Interviewer: The site on RecX, a regulatory protein from Pelotomaculum, is a helical surface where aromatic rings and small residues lie among charges of both signs. How does a minibinder cover the greasy parts while accommodating the charges?

The target sequence is: METELERAKTAAYRLLSCRRRTKHEIEQRLEQKGFSRDITVQVLTVLADYGYINDREFACFWIEQRLAKKGFRLIKQELLVKGVEAEIIGECLAAAGEEAEYTAAMQQALKKVESSSGNYSFTRLAGFLERRGFSYDTIGRVCRDISGKAGLA

The starting binder is: SEKEEQAREYIEYILKHARRIVETLEEYRRKARTGSPAERRRAAESAQFDIRVDLYIIRVVLKRLRRLLQ

Structure prediction before any mutation:
């Protein structure tokens, strides 16, 4: 017969076998399954000790994965929702660097402008990048730099 | 608070882009002082576009700051 601790560990390992998870995500799922706070804390400690959860490593992975579609403002919000501490998020975004965001934003901007029939305005491009969550500095850089390539009005 | 921190961030963005406008105008004055007529016209067009970018960013950030303070 399994103890509550053993059942909680099995549930946590099952969650991790599907994908990487933050400490908060495991905590929420164990509480939703009805495990006590004491048991949940014990499981989180074991997982952290073995290196099965690490919010800094999660954040770095997440930024790398998401930057193809989203800018730093939205990636930060996604990580906050997943329960990563703001200080860790800030450090990981700084480590990723503004040039990585600029490169991602420029790629998206060029695709957007090239798929247009030559009538793409600065305002429409800036709005597109803003909705994707790129930082304001990146939006400005991309719009200034792309004007020579695409003839923005 | 988180509201106060966000407001400070918005203000910093506004300041940064305002300083860029000043820099753009100073560069234009330098180019206009010594350039040919064609060079002055190109410098004016470049400055105008760059200032439009910065003004757009300032406007967007001001709108967000105003919503935050409501």
């Amino acid at each position: 017969m399994e103890t509550e601790l053993e059942r909680a560990k099995t549930a946590a390992y099952r969650l991790l076998s599907c994908r990487r998870r933050t400490k908060h995500e495991i905590e929420q799922r164990l509480e939703q399954k009805g495990f006590s706070r004491d048991i949940t804390v014990q499981v989180l400690t074991v997982l952290a000790d073995y290196g099965y959860i690490n919010d800094r490593e999660f954040a770095c992975f997440w930024i790398e994965q998401r930057l193809a579609k989203k800018g730093f403002r939205l990636i930060k919000q996604e990580l906050l929702v997943k329960g990563v501490e703001a200080e860790i998020i800030g450090e990981c975004l700084a480590a990723a660097g503004e040039e990585a965001e600029y490169t991602a934003a420029m790629q998206q901007a060029l695709k957007k402008v090239e798929s247009s029939s030559g009538n793409y305005s600065f305002t429409r491009l800036a709005g597109f990048l803003e909705r994707r969550g790129f930082s304001y500095d990146t939006i400005g850089r991309v719009c200034r730099d792309i004007s020579g390539k695409a003839g923005l009005a | 608070s988180e509201k106060e921190e966000q407001a400070r961030e918005y203000i910093e963005y506004i300041l940064k882009h305002a300083r860029r406008i000043v820099e753009t105008l100073e560069e234009y004055r330098r180019k206009a002082r010594t350039g040919s007529p064609a060079e002055r016209r190109r410098a004016a067009e470049s400055a105008q576009f760059d200032i439009r970018v910065d003004l757009y960013i300032i406007r967007v950030v001001l709108k967000r700051l105003r919503r935050l303070l409501q």

Designer: Its first two helices face that surface. Every structure and binding effect here is computed by a predictive model, not measured.

Interviewer: Can I order the binder with K16Q+I57V without worrying about losing binding?

Designer: No, predicted binding drops. In the starting binder, K16 forms a salt bridge with target D137, and I57 rests against target Y136 and I139. Glutamine removes the charge and valine shortens the hydrophobic reach. Either could matter, but the variant has no reliable pose to inspect.

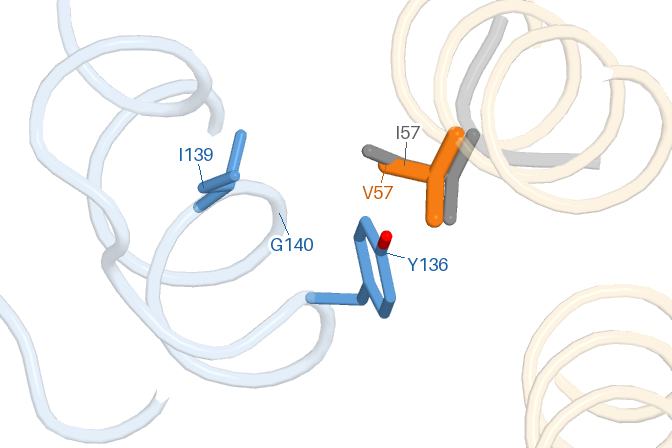
I57V near target Y136, I139 and G140, with the old side chain gray, the new one orange and target residues blue. These views use one predicted model apiece and draw its polar contacts as dashes; the description keeps to bonds found in a majority of the models.

Interviewer: If we swap in R20Q+R64G, does the binder hold on any differently?

Designer: Not really; the prediction is about the same. Binder R20 sits near target R144, a like charge. R64 is similarly close to target R73, but also pairs with E130 and hydrogen-bonds to Y136. Lost repulsion might offset lost bonds, though the new pose is too uncertain to tell. We stay with the starting binder.

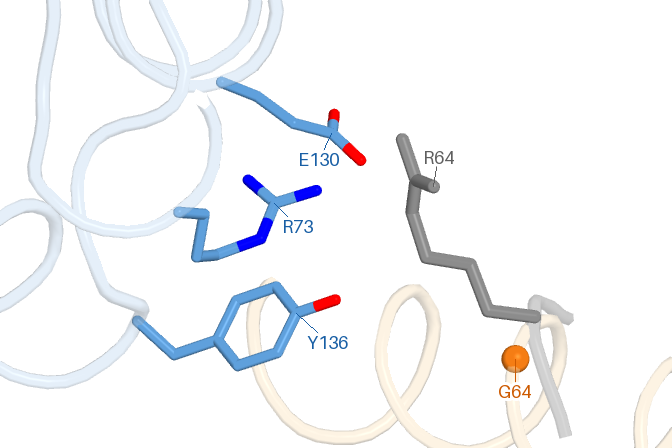
R64G beside target R73, E130 and Y136.

Interviewer: H17F+F49N: keep or toss, binding-wise?

Designer: Keep; predicted binding improves greatly, making this the working design. On helix 1, H17's hydrogen bond to target D137 gives way to F17 packing against target Y136. On helix 2, F49 touches target S147, whereas N49 finds no steady partner. Covering the tyrosine with another ring plausibly helps, but the two mutations share the credit.

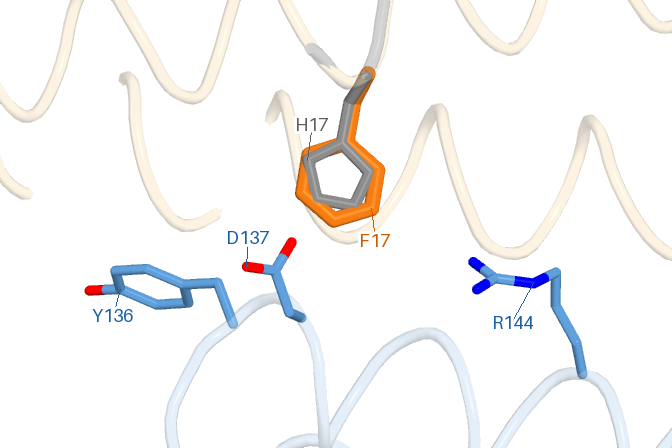
H17F with target Y136, D137 and R144.

Interviewer: Briefly: V60Y and binding?

Designer: It impairs it severely in the model. Binder V60, on helix 2, only grazes target E130 and Y136. A tyrosine may be too bulky there, although no dependable pose emerges to confirm a clash.

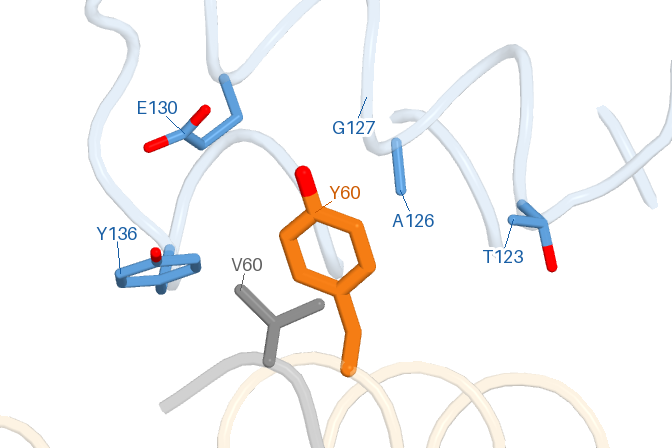
V60Y amid target T123, A126, G127, E130 and Y136.

Interviewer: Can I order V53L without risking binding?

Designer: No, binding is expected to fall. Binder V53 nestles among target F122, G140, C143 and R144, while leucine retains only G140 and C143. Binder R52 and Y56 also lose F122, though N49 picks it up. The compact valine seems to seat helix 2 better.

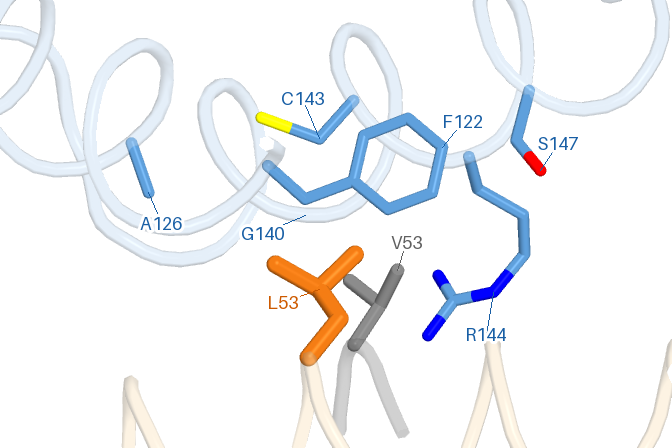
V53L among target F122, G140, C143 and R144.

Interviewer: Does swapping in S46I+D50N change the hold?

Designer: Yes, the model has it holding better, and this becomes the working design. Binder S46 has no steady contact, while I46 brushes target S147. N50 lies against target R144, as the aspartate did, and adds a hydrogen bond to S147, which an amide can donate or accept. Binder N49 now reaches F122 and Y56 reaches G127, while R52 and V53 give up some packing. Neither mutation is tested alone.

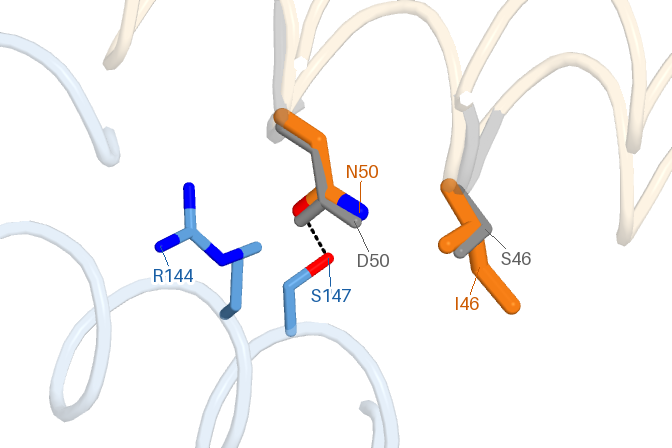
D50N+S46I near target R144 and S147, with the old binder laid onto the new pose.

Interviewer: Y56M: keep or toss?

Designer: Toss; predicted binding is much worse. Binder Y56 lies across target T123, A126 and G127, whereas methionine touches F122 and T123. Despite some new contacts elsewhere, the hydrogen bonds from binder N50 and R64 disappear. Small target residues leave a shallow surface that a broad tyrosine probably covers better than a flexible chain.

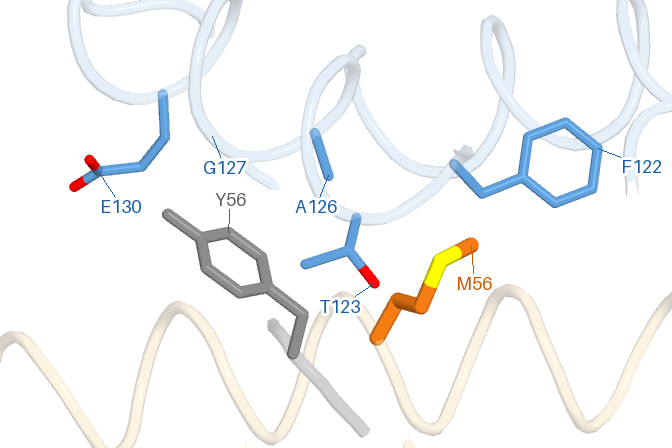
Y56M over target F122, T123, A126 and G127.

Interviewer: In short, Y13F+R64W and binding?

Designer: A large predicted loss, with no trustworthy pose. Binder Y13, which leans on target Y136, loses its hydroxyl. Tryptophan adds bulk and cannot reproduce R64's salt bridge to target E130. That bridge is a suspect, but the earlier variant containing R64G comes out about even, so I can't call it essential.

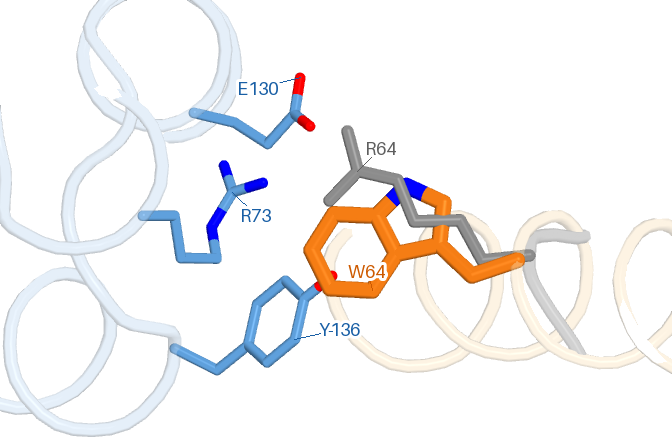
R64W near target R73, E130 and Y136, with the variant laid onto the earlier design's pose.

Interviewer: Could I order Y13F+I57L and count on keeping binding?

Designer: No, it is predicted to drop sharply. Binder F13 still meets target Y136. L57 keeps target I139 but loses Y136, which binder V60 now touches. Leucine's different branching may fit poorly between those two residues. However, Y13F appears in both this variant and the previous one, so the missing hydroxyl could also be responsible.

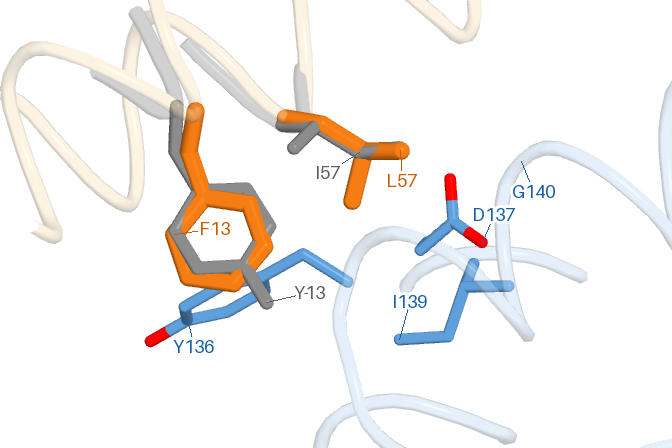
I57L+Y13F around target Y136, D137 and I139.

Interviewer: If we swap in N49F, restoring the original residue, is the grip different?

Designer: Yes, the modelled grip weakens. Binder N49 touches target F122, and phenylalanine touches both F122 and S147. Binder K16 and R52 gain contacts too, but N50 loses its bond to S147, Y56 leaves G127 and V60 leaves E130. The ring apparently shifts how helix 2 sits, which suggests F49N contributes to the earlier gain.

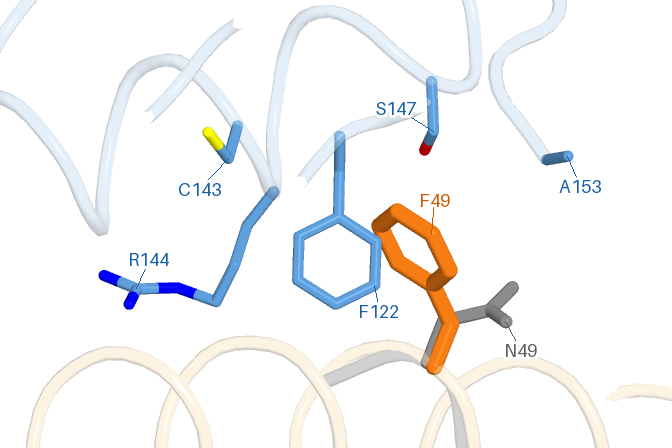
N49F near target F122, S147 and A153, with the old binder laid onto the new pose.

Interviewer: Keep or toss F17D+R20E?

Designer: Toss; computed binding worsens. Binder E20 turns a like-charge encounter with target R144 into a salt bridge. But D17 has no stable contact, where F17 packs against target Y136, and it puts an acid in the vicinity of target D137. The lost packing may outweigh the new bridge; R20E alone remains untested.

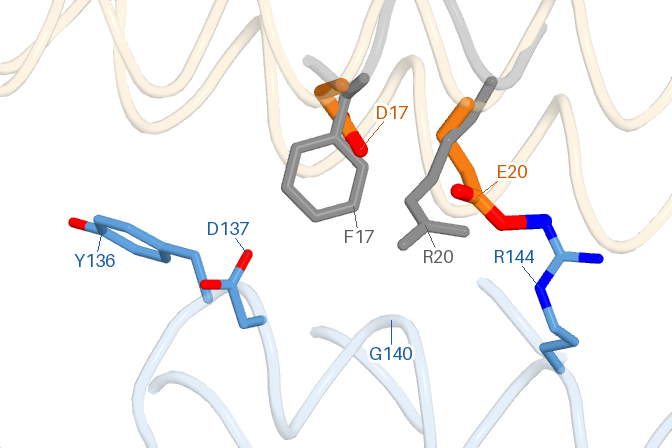
R20E+F17D with target Y136, D137 and R144.

Interviewer: Briefly: R52A and binding?

Designer: It improves it in the prediction, so R52A joins the working design. Arginine and alanine both just skim target T123, and binder R42 gains a contact with target G151. The contacts don't really explain the gain. Alanine favors helices, and removing a long, underused side chain may let helix 2 settle.

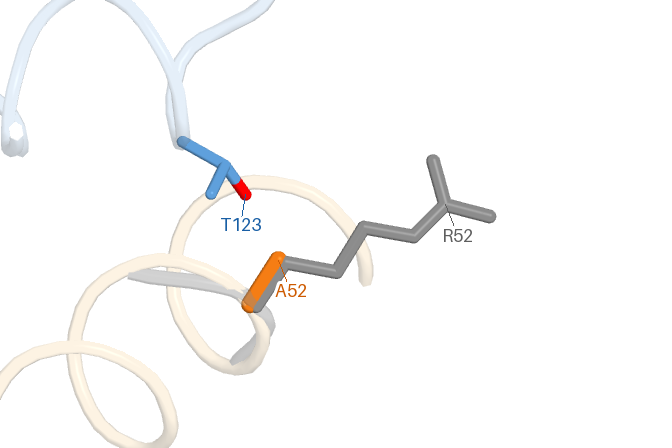
R52A beside target T123.

Interviewer: Can I order I46Y+Y56N without losing binding?

Designer: No, expect a steep drop. Binder I46 now rests on target G151, and tyrosine needs more room there. Asparagine is too small to replace Y56 across target T123, A126 and G127. Losing that ring would fit the methionine result, but with paired mutations and an unresolved pose, this is only inference.

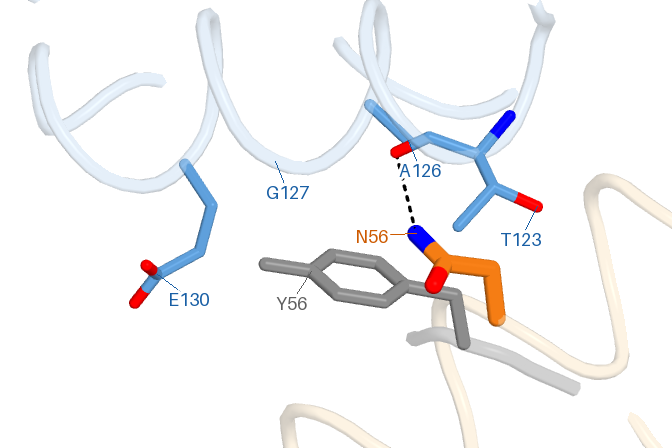
Y56N near target T123, A126 and G127.

Interviewer: Does the hold change with F17R?

Designer: Yes, it is predicted to loosen greatly. Binder R17 forms a salt bridge with target D137 but abandons F17's packing on Y136. An exposed ion pair competes with water and may repay less than burying a ring. This single mutation supports an aromatic, hydrophobic role for position 17.

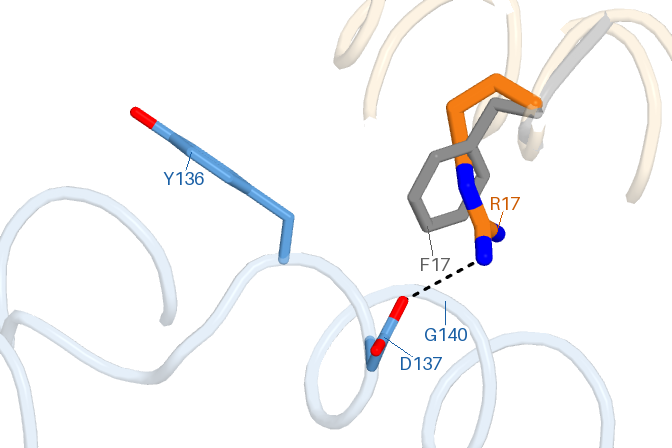
F17R with target Y136, D137 and G140.

Interviewer: V53I+Y56F: keep or toss?

Designer: Toss; modelled binding falls a long way. Binder I53 retains valine's contacts with target F122 and C143. F56 keeps target A126 and G127 but loses T123, and binder N50 no longer bonds to S147. The added methyl, the missing hydroxyl or both may disturb a close fit.

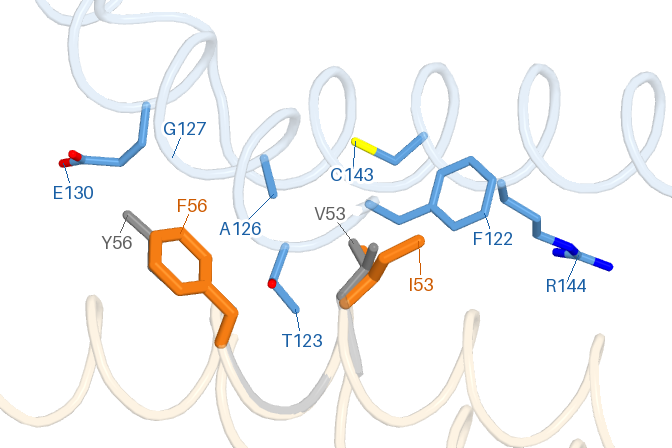
Y56F+V53I against target F122, T123, A126, G127 and C143.

Interviewer: In brief, V60H and binding?

Designer: The prediction says it impairs it. Binder V60 by now rests against target E130. Histidine keeps that contact, adds a hydrogen bond to it and reaches Y136, so the contacts don't account for the loss. Together with V60Y, it suggests that a ring is awkward here.

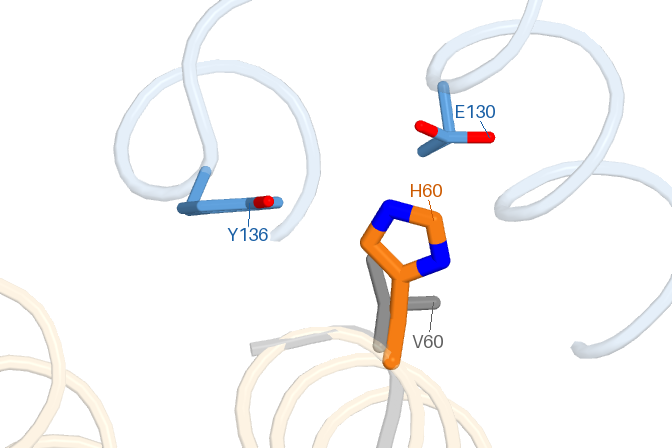
V60H between target E130 and Y136.

Interviewer: Can I order Y56G+I57H without worrying about binding?

Designer: No, predicted binding drops heavily, and the model cannot place the binder with confidence. Glycine removes the ring covering target T123, A126 and G127, and tends to destabilize helices. Histidine puts a polar group where I57 meets target Y136 and I139. Both plausibly hurt.

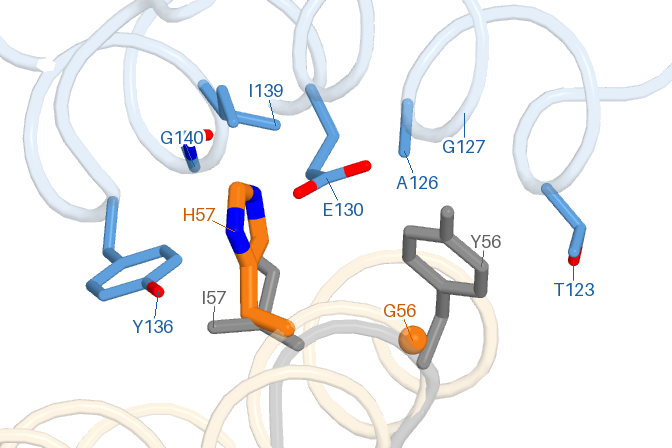
I57H+Y56G near target A126, G127, Y136 and I139, with the variant laid onto the earlier design's pose.

Interviewer: Which design comes out best overall?

Designer: The one carrying H17F+S46I+F49N+D50N+R52A. It is predicted to bind far better than the start, with a confidently modelled interface.

Its sequence is: SEKEEQAREYIEYILKFARRIVETLEEYRRKARTGSPAERRRAAEIAQNNIAVDLYIIRVVLKRLRRLLQ

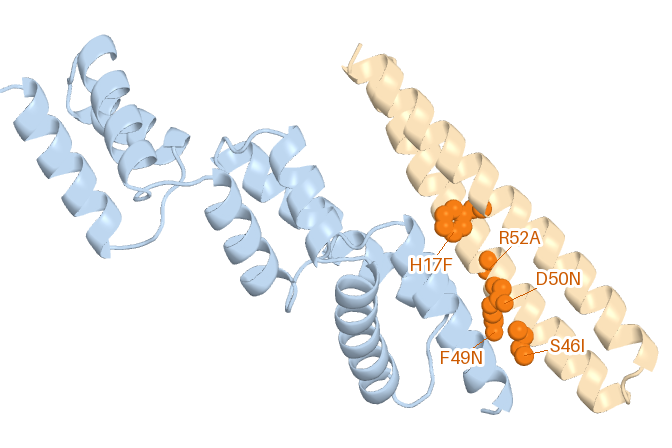
The final complex, with the target pale blue, the binder pale orange and side chains that differ from the start as orange spheres.

Interviewer: So what does this target want from a binder?

Designer: The predictions favor close hydrophobic packing. Binder F17 joins Y13, I57 and V61 around target Y136. Compact V53 fits against target F122 and C143, and Y56 covers T123, A126 and G127. Single mutations support the choices at 17, 53 and 56; the evidence for Y13 and I57 comes only from pairs.

Around that core, they favor asparagine over phenylalanine at binder position 49, alanine over arginine at 52, and the combination of I46 near target G151 with N50 bonding to S147. Binder K16, D54 and R64 pair with target D137, R144 and E130, respectively, though their individual worth is unproven.

They argue against rings at 60, larger side chains at 53, replacing the tyrosine at 56, and trading the phenylalanine at 17 for a charge, even one that makes a salt bridge.